Biochemist: This site mixes positive and negative side chains with prolines, methionines and exposed backbone, so a binder has to accommodate charged, polar and greasy surfaces at once. The target is a type I restriction modification DNA specificity domain-containing protein, and the binder is an antibody Fv, numbered sequentially along each chain.

Target sequence: MTRYRFDQIAENSTAKKKPEDSDRERYVGLEHLDPGTLEVTRWGAEVTPKGDKLLMKKGDVLFGRRRAYQKKVGIAPFDGIFSAHGMVLRPKADVVDPMFFPFFISSDMFLDEAIRVSVGSLSPTANWKDLRTLEFDLPSPGKQRELAGILSEAESLKGHYRKLLTTCDDVVKSQFGRRRCAA

Starting Fv: VH: QVQLVQSGAEVKKPGSSVKVSCKASGGTFKYYDISWVRQAPGQGLEYLGEVLMFFDFTNYNKKFKGRVTITADKSTSTAYMELSSLRSEDTAVYYCAREDPWTPTGGGPLNYWGQGTMVTVSS VL: DVVMTQSPLSLPVTLGQPASISCRSSQSLVEYDGDNFLNWFQQRPGQSPRRLIYKASNRDSGVPDRFSGSGSGTDFTLKISRVEAEDVGVYYCMQSLSVIYTFGQGTKLEIK

A model of the two together, with the target as the first chain:
């Protein structure tokens, strides 16, 4: 285990743009991040979002820093724009394995600290100035990769399970109305 | 079952570039890495770097970072290694190797290997 | 960089006799949970390398039980209890603790 400050582990990307109409199909809002999963499967806006939005690249870790207790963390599914109420995080690969990094950010180890340093009574918000100095113990790169492999397989299995349930539900609805899927 | 099939042997002149492909097939893991390892004639194994296929992220051995470029095409499950400014000392067999996620019964570093690609650099 | 040093570099062995190959790392390969991130590979003449041992002592599937790995921290050993003709080749240790993997120089096993 080696102890690092969070600003040695992660880069906070603050690049922004004013949304154009074409950006509507490449928008991820906080409503599109679901607790308990890193996969982002919903996106888009009905109208062009107002105000500057964060720029994200495919693979970036998207953190719902506003109301941090909701524990919303996702992986950007494409290049696009992200809610200004969030935070776009990138791994510093000399310290943290890029496959491990999303699981670190979504872990209770990180999220409990982010909640602890959140400010505001109605919408507690984790700010970079408070996150950047938090300290975490990280295992070696080889161990991080092992843990990431185990966690990534578990994450993939959750995705397959959800797809199976949806497929069964659709078949039942199309043929005979509502029934429980035996699948 | 996992298979790694590499492109064929190449003969190159000094100063030119070579690009070797490695197509992965089989296996069920979404998250896996392709590494590149070379072996000069009669010499040992030397690690060049890797691409994390899901993240399209690369790590390079600093010895080669200025000359080696590793890329991935997820749609075809193919990794590429390009070595530029070739010298006679770059004559070697170039292997790709795969790292699957750890499981209770296996996985981990370089548990599957391609057949190798001979690259000969001669004037 | 983690430097891996093998001994001996050449190992002539009488068929049916034991063989032992040493690997030393410039820094500890043991993790907080006791795992050692050390691997052993075999390369038969004209073939690609094959992993034999992971985490210092675990045999991969299909590896004969005459192969065993041991050691912890900085000192590791690969043993072949009874060398067979198909064991001829070069054996490499490799650390996987760090981002960039490094190999030992290799040990060429030959039948006398």
């Amino acid at each position: 285990m080696t102890r690092y400050r969070f600003d040695q582990i992660a880069e906070n990307s603050t690049a922004k743009k004013k949304p154009e109409d074409s950006d509507r199909e490449r928008y991820v809002g906080l409503e599109h991040l679901d607790p308990g999963t890193l996969e982002v499967t919903r996106w888009g806006a009905e109208v062009t979002p107002k105000g500057d939005k964060l720029l994200m690249k495919k693979g970036d870790v998207l953190f719902g820093r506003r109301r941090a207790y909701q524990k919303k963390v996702g992986i950007a599914p494409f290049d696009g724009i992200f809610s200004a109420h969030g935070m776009v995080l990138r791994p510093k690969a000399d310290v943290v394995d890029p496959m491990f990094f999303p699981f670190f950010i979504s872990s209770d180890m990180f999220l409990d600290e982010a909640i602890r340093v959140s400010v505001g009574s109605l919408s507690p918000t984790a700010n970079w100035k408070d996150l950047r100095t938090l300290e975490f113990d990280l295992p070696s790169p080889g161990k991080q990769r092992e843990l990431a492999g185990i966690l990534s397989e578990a994450e993939s299995l959750k995705g397959h399970y959800r797809k199976l349930l949806t497929t069964c539900d659709d078949v039942v609805k199309s043929q005979f109305g509502r029934r429980r899927c035996a699948a | 079952q996992v298979q790694l099939v590499q492109s064929g042997a190449e003969v190159k002149k000094p100063g030119s570039s070579v690009k070797v492909s490695c197509k992965a097939s089989g296996g069920t893991f979404k998250y896996y890495d392709i590494s590149w390892v070379r072996q000069a004639p009669g010499q040992g194994l030397e690690y060049l770097g890797e691409v994390l296929m899901f993240f399209d992220f690369t790590n390079y051995n600093k010895k080669f970072k200025g000359r080696v470029t590793i890329t991935a095409d997820k749609s075809t499950s193919t990794a590429y290694m390009e070595l530029s400014s070739l010298r006679s000392e770059d004559t070697a067999v170039y292997y790709c190797a795969r790292e699957d996620p750890w499981t209770p019964t296996g996985g981990g570093p370089l548990n599957y290997w391609g057949q190798g690609t001979m690259v000969t650099v001669s004037s | 960089d983690v430097v891996m040093t093998q001994s001996p570099l050449s190992l002539p062995v009488t068929l049916g006799q034991p063989a032992s190959i040493s690997c030393r790392s410039s820094q500890s390969l043991v993790e907080y949970d006791g795992d050692n991130f050390l691997n052993w590979f075999q390369q038969r003449p004209g073939q690609s390398p094959r992993r034999l041992i992971y985490k210092a002592s675990n045999r991969d599937s299909g590896v004969p039980d005459r192969f065993s790995g041991s050691g912890s921290g900085t000192d590791f050993t690969l043993k072949i209890s009874r060398v067979e003709a198909e064991d001829v080749g070069v054996y490499y240790c490799m650390q996987s603790l760090s981002v960039i993997y490094t190999f030992g120089q290799g040990t060429k096993l030959e039948i006398k």

Structural biologist: All the structures and binding outcomes we discuss come from computational prediction, and none is measured. In the starting model, the heavy chain covers target Pro98 and Met99 and directs three carboxylates at target Arg145. The light chain meets target Pro139 through Lys143, where a loop enters a helix. Each variant is compared with the baseline, the best design so far.

Biochemist: Is heavy-chain p.Phe29His + light-chain p.Lys55Arg a favourable change?

Structural biologist: No, it is predicted to be strongly unfavourable, and the baseline stays. Heavy-chain Phe29 only grazes target Glu153, while light-chain Lys55 forms a salt bridge with target Glu146 near the like charge of target Lys143. The variant cannot be placed reliably on the target. Histidine might unsettle the heavy-chain loop, or arginine might fit poorly among those charges, but neither mutation is isolated.

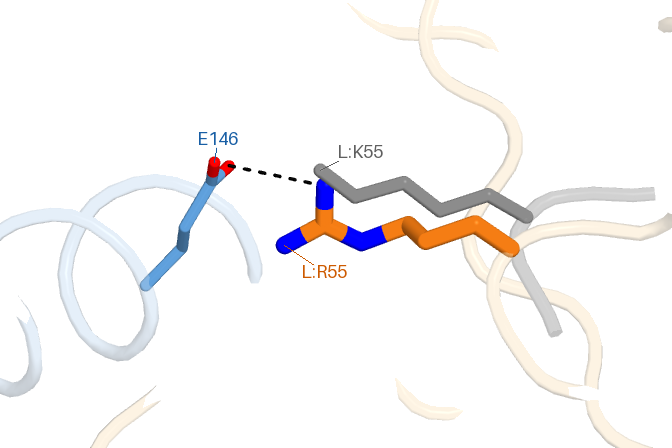
Light-chain p.Lys55Arg beside target Glu146, with the old side chain gray, the new one orange and the target blue. The close-ups each come from a single predicted structure, whose polar contacts are dashed; the text goes by what most predictions agree on, which may be fewer bonds.

Biochemist: What is the expected outcome of heavy-chain p.Trp102Phe?

Structural biologist: Likely comparable to the baseline, so tryptophan stays. Either ring at this CDR-H3 position rests against target Glu146, which suggests that the contact does not need the larger indole.

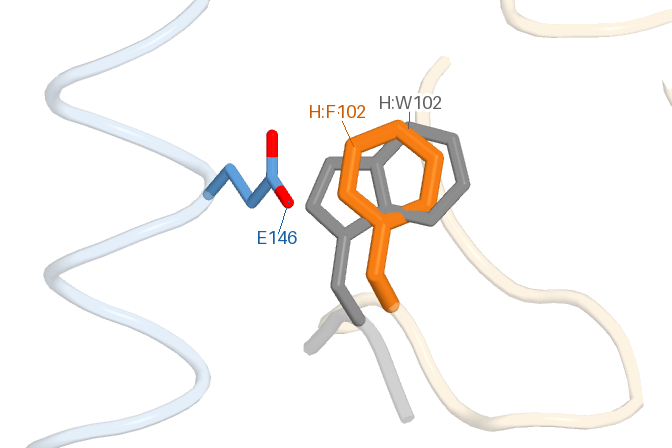
Heavy-chain p.Trp102Phe beside target Glu146.

Biochemist: Up, down or flat: binding after heavy-chain p.Glu50Ser + light-chain p.Leu97Ile?

Structural biologist: Flat in the prediction, and neither is kept. Heavy-chain Ser50, in CDR-H2, gives up the glutamate's salt bridge to target Arg145. Light-chain Ile97, in CDR-L3, preserves leucine's packing against target Ser140 and its backbone hydrogen bond with target Gly142. Heavy-chain Phe55 also trades target Met99 for Ile75. The bridge may be dispensable, unless the other changes compensate for it.

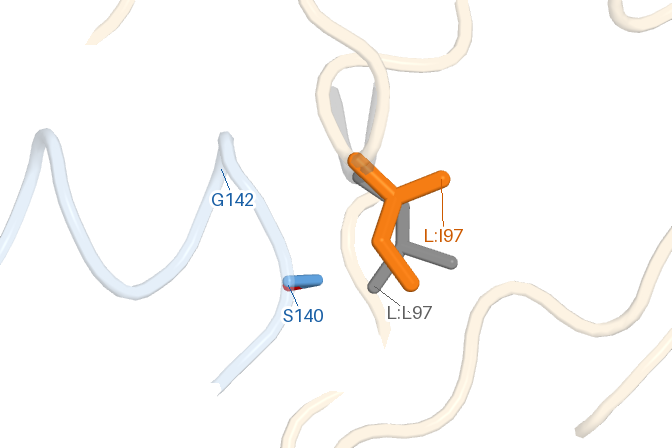
Light-chain p.Leu97Ile with target Ser140 and Gly142.

Biochemist: What does heavy-chain p.Phe57Tyr + p.Glu99Thr do to target engagement?

Structural biologist: Engagement is predicted to be stronger, and this becomes the baseline. Heavy-chain Tyr57, in CDR-H2, lies against target Ala93 and Pro98 just as phenylalanine does. Heavy-chain Thr99, in CDR-H3, loses the salt bridge to target Arg145 and makes no lasting contact. Elsewhere, heavy-chain Lys74 no longer sits near the like charge of target Lys58. Thinning a crowd of carboxylates might help, but the contacts do not clearly explain the gain, and neither mutation can take the credit alone.

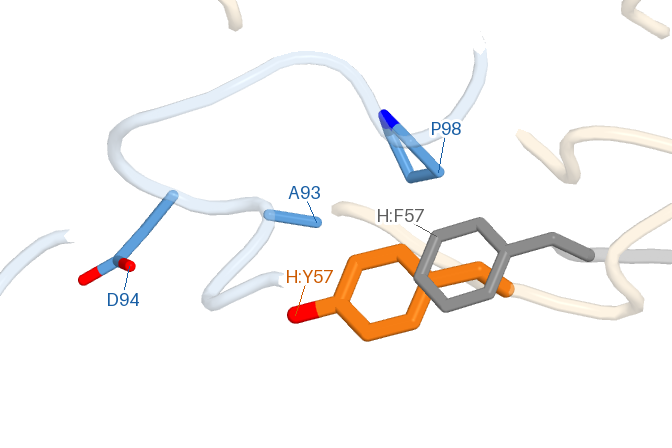
Heavy-chain p.Phe57Tyr with target Ala93, Asp94 and Pro98.

Biochemist: Is heavy-chain p.Asn111Ser predicted to strengthen or weaken binding?

Structural biologist: Neither; predicted binding stays about the same, and the baseline is unchanged. That fits a CDR-H3 position where neither asparagine nor serine touches the target consistently.

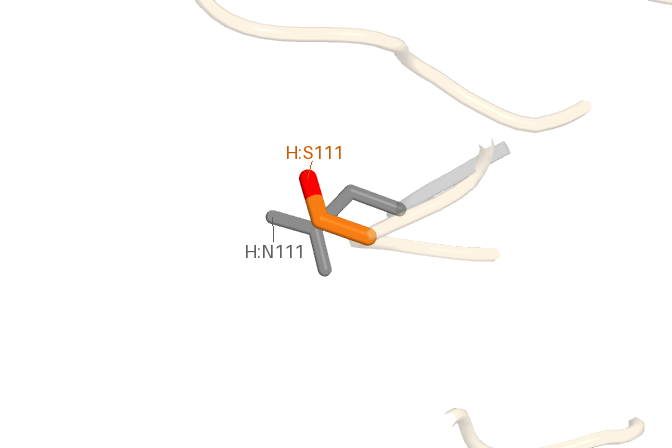
Heavy-chain p.Asn111Ser, with no target residue close enough to draw.

Biochemist: Does heavy-chain p.Pro101Gln give the target a stronger partner?

Structural biologist: No, an equivalent one by prediction, so proline stays. This CDR-H3 proline just brushes target Gly149, whereas glutamine packs there and hydrogen-bonds to its backbone. The new bond may only repay the cost of stripping water from the amide and losing proline's rigidity.

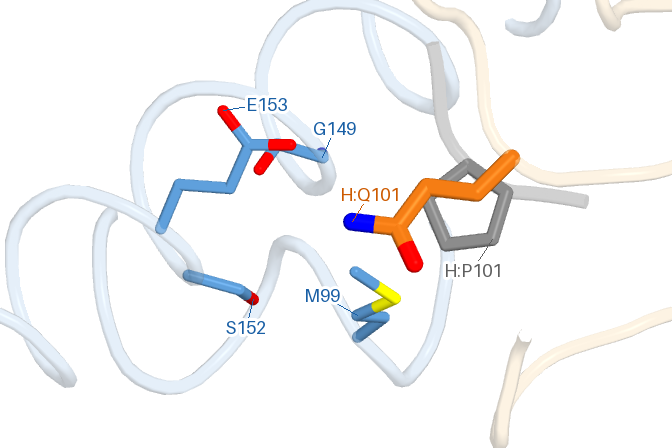
Heavy-chain p.Pro101Gln with target Met99, Gly149, Ser152 and Glu153.

Biochemist: Would light-chain p.Glu31Tyr + p.Ser96Gln be favourable for binding?

Structural biologist: No, the prediction is very unfavourable, and both are dropped. Light-chain Glu31, in CDR-L1, hydrogen-bonds to the backbone and side chain of target Ser140 and packs against target Pro139 and Lys143. Light-chain Ser96, in CDR-L3, hardly reaches target Gly142. The variant has no dependable bound arrangement. Tyrosine probably cannot reproduce the carboxylate's bonds, though the longer glutamine could also crowd the interface.

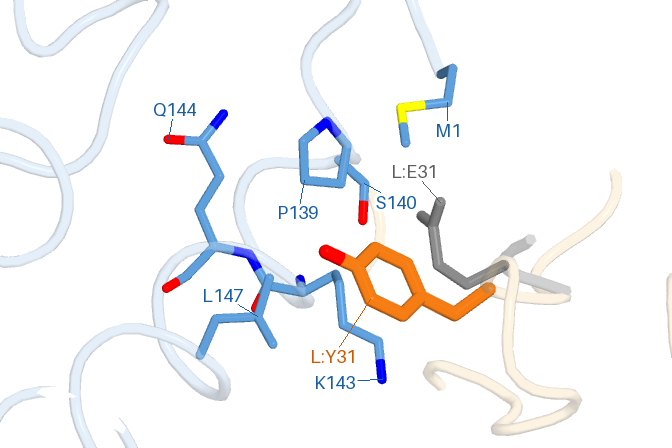
Light-chain p.Glu31Tyr laid onto the earlier design's pose, near target Pro139, Ser140 and Lys143.

Biochemist: How is heavy-chain p.Asp33Tyr expected to compare with the baseline?

Structural biologist: Binding is predicted to improve, and the mutation is carried forward. Aspartate at this CDR-H1 position forms a salt bridge with target Arg145. Tyrosine instead packs against that arginine and hydrogen-bonds to target Asp97. Heavy-chain Leu52 also gains target Met99 and light-chain Val99 gains target Arg145, while light-chain Glu31 loses its packing with target Pro139. A neutral ring with a hydroxyl plausibly suits a spot between opposite charges, since it can engage both where a carboxylate attracts only one.

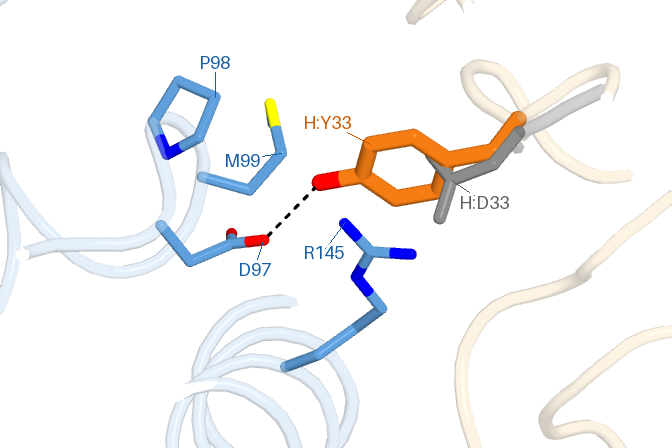
Heavy-chain p.Asp33Tyr with target Asp97, Pro98, Met99 and Arg145.

Biochemist: Does binding go up, go down or stay flat with heavy-chain p.Tyr33Leu + light-chain p.Tyr101Gln?

Structural biologist: Down, as modelled, so both tyrosines stay. Heavy-chain Leu33 still lies against target Arg145 but has no hydroxyl for target Asp97. In CDR-L3, light-chain Tyr101 hydrogen-bonds to target Arg145, which glutamine only skims. Light-chain Val99 loses that arginine too, although heavy-chain Tyr31 and Phe55 gain packing with target Ser152 and Ile75, respectively. The two missing hydrogen bonds are a likely cause, but their shares cannot be separated.

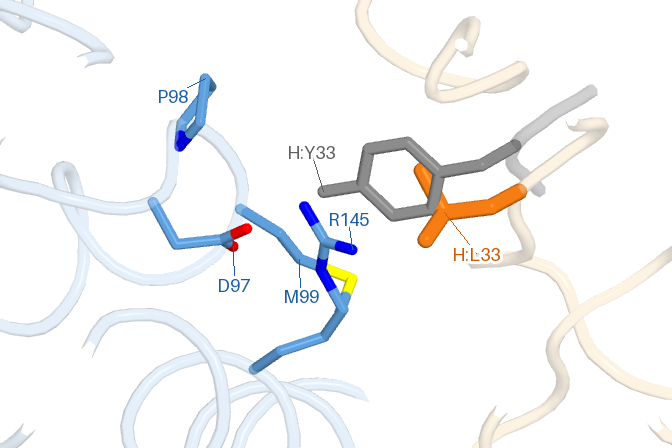
Heavy-chain p.Tyr33Leu with target Asp97, Pro98, Met99 and Arg145.

Biochemist: What is the consequence of light-chain p.Glu31Asp for engagement?

Structural biologist: No real change is expected, and glutamate stays. Aspartate keeps both hydrogen bonds to target Ser140 and the packing against target Lys143. The carboxylate seems to matter more than the length of its tether.

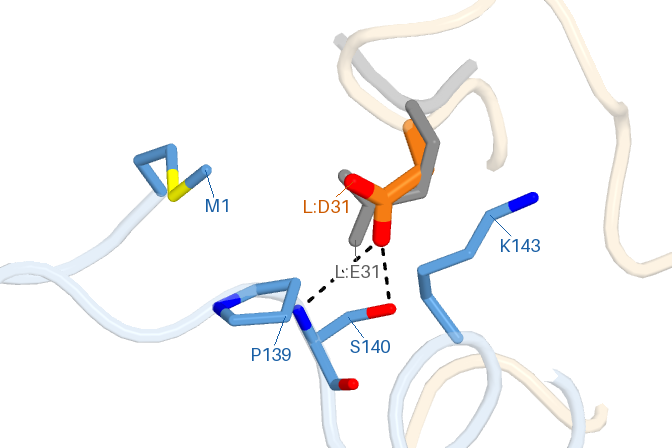
Light-chain p.Glu31Asp with target Met1, Pro139, Ser140 and Lys143.

Biochemist: Does heavy-chain p.Leu52Ile strengthen or weaken predicted binding?

Structural biologist: Neither; computed binding is about the same, and leucine stays. Both isomers at this CDR-H2 position cover target Pro98 and Met99, as suits a nonpolar patch. Heavy-chain Tyr33 adds packing with target Asp97 and Met99 and a hydrogen bond to target Arg145, while light-chain Val99 loses that arginine. The rearrangement brings no evident net benefit.

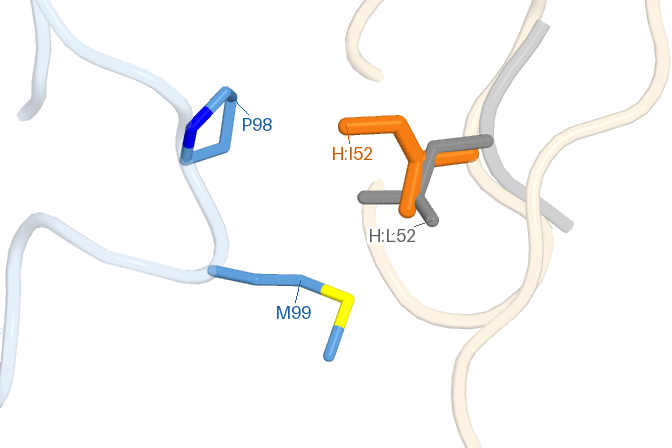
Heavy-chain p.Leu52Ile with target Pro98 and Met99.

Biochemist: Does light-chain p.Leu97Phe make a stronger partner than the baseline?

Structural biologist: Yes, a stronger one in the prediction, and it becomes the baseline. Phenylalanine keeps leucine's packing against target Ser140 and the backbone hydrogen bond with target Gly142. Light-chain Glu31 regains target Pro139, and light-chain Val99 exchanges target Arg145 for Asp94. A flat ring may sit better against this loop, though its own unchanged contacts do not establish why.

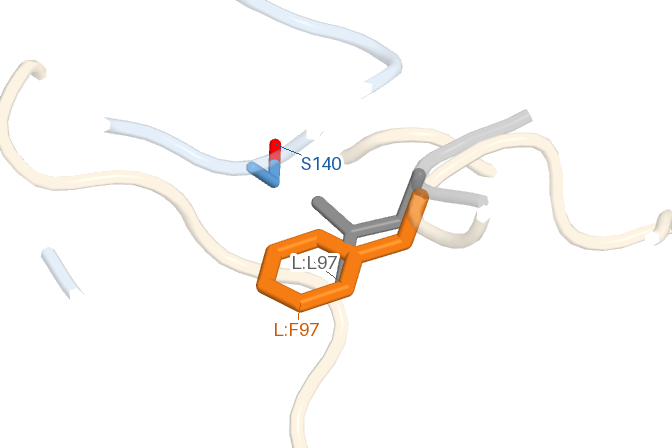
Light-chain p.Leu97Phe beside target Ser140.

Biochemist: Is light-chain p.Glu31Lys a favourable change?

Structural biologist: No, it is predicted to be severely unfavourable, and glutamate stays. With lysine, the model finds no convincing placement on the target. Lysine cannot accept hydrogen bonds from target Ser140 as a carboxylate can, and it would bring positive charge beside target Lys143. Together with the aspartate and tyrosine variants, this single mutation suggests that the position needs an acid.

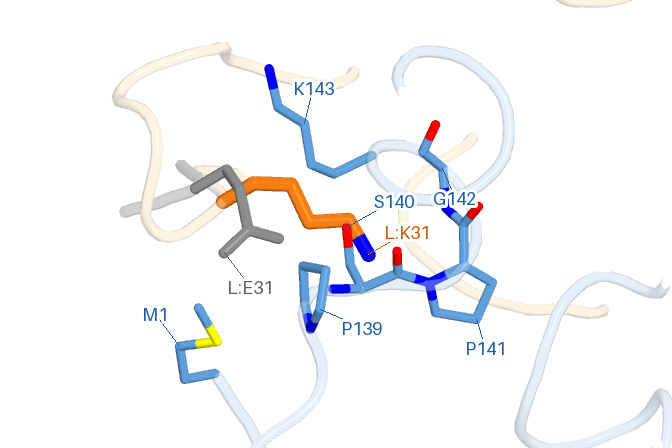
Light-chain p.Glu31Lys laid onto the earlier design's pose, near target Met1 and Pro139 through Lys143.

Biochemist: What outcome is expected for light-chain p.Phe97His + p.Ser98Thr?

Structural biologist: Likely comparable to the baseline, so neither is kept. Histidine retains the packing against target Ser140 and the backbone bond with target Gly142. Serine and threonine at light-chain position 98 both make only glancing contact with target Pro141. This fits a preference for a flat ring at light-chain position 97, though histidine is not tested alone.

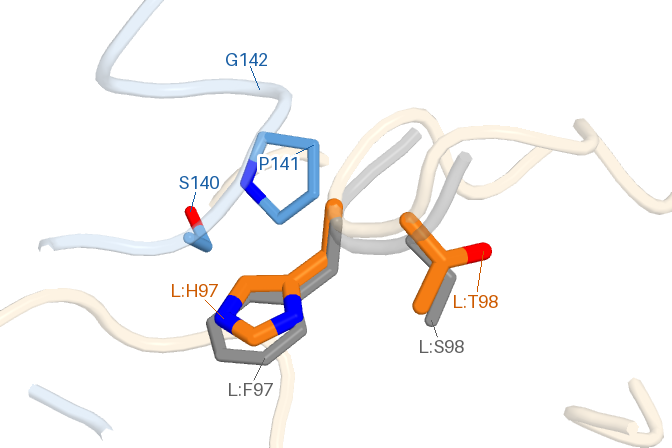
Light-chain p.Phe97His + p.Ser98Thr with target Ser140, Pro141 and Gly142.

Biochemist: Which design ranks best overall?

Structural biologist: The one carrying heavy-chain p.Asp33Tyr + p.Phe57Tyr + p.Glu99Thr and light-chain p.Leu97Phe. Its predicted binding is far better than that of the start, and its interface is modelled with confidence.

Its sequence: VH: QVQLVQSGAEVKKPGSSVKVSCKASGGTFKYYYISWVRQAPGQGLEYLGEVLMFFDYTNYNKKFKGRVTITADKSTSTAYMELSSLRSEDTAVYYCARTDPWTPTGGGPLNYWGQGTMVTVSS VL: DVVMTQSPLSLPVTLGQPASISCRSSQSLVEYDGDNFLNWFQQRPGQSPRRLIYKASNRDSGVPDRFSGSGSGTDFTLKISRVEAEDVGVYYCMQSFSVIYTFGQGTKLEIK

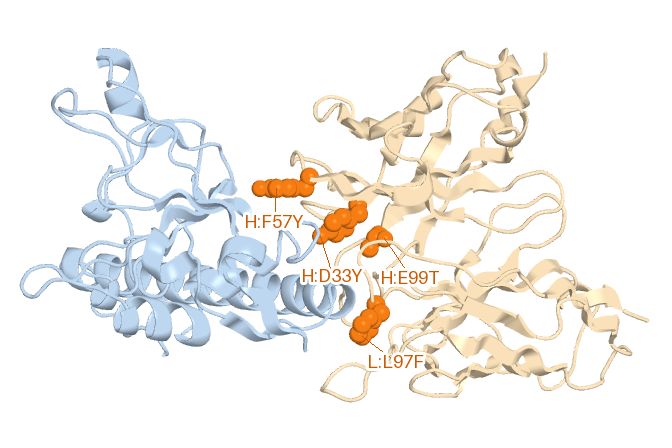
The whole final complex, with the target pale blue, the binder pale orange and the side chains that differ from the start as orange spheres.

Biochemist: So what does this target want from a binder?

Structural biologist: Around target Ser140, the predictions favour glutamate or aspartate at light-chain position 31. They also favour phenylalanine, or perhaps histidine, at light-chain position 97, whose backbone bonds to target Gly142. Light-chain Tyr32, Asp33, Asp35 and Phe37 surround target Lys143 with rings and acids, although no variant tests them.

Around target Arg145, they favour tyrosine at heavy-chain position 33, where it also reaches target Asp97, and probably tyrosine at light-chain position 101. More salt bridges are not automatically better, since the best design keeps only heavy-chain Glu50 paired with that arginine. The patch at target Pro98 and Met99 takes aliphatic and aromatic cover from heavy-chain positions 52, 55 and 57, with heavy-chain Tyr57 and Thr99 supported only as a pair.

The predictions argue most clearly against lysine at light-chain position 31. They also disfavour light-chain Tyr31 with Gln96, heavy-chain His29 with light-chain Arg55, and removing both tyrosines beside target Arg145.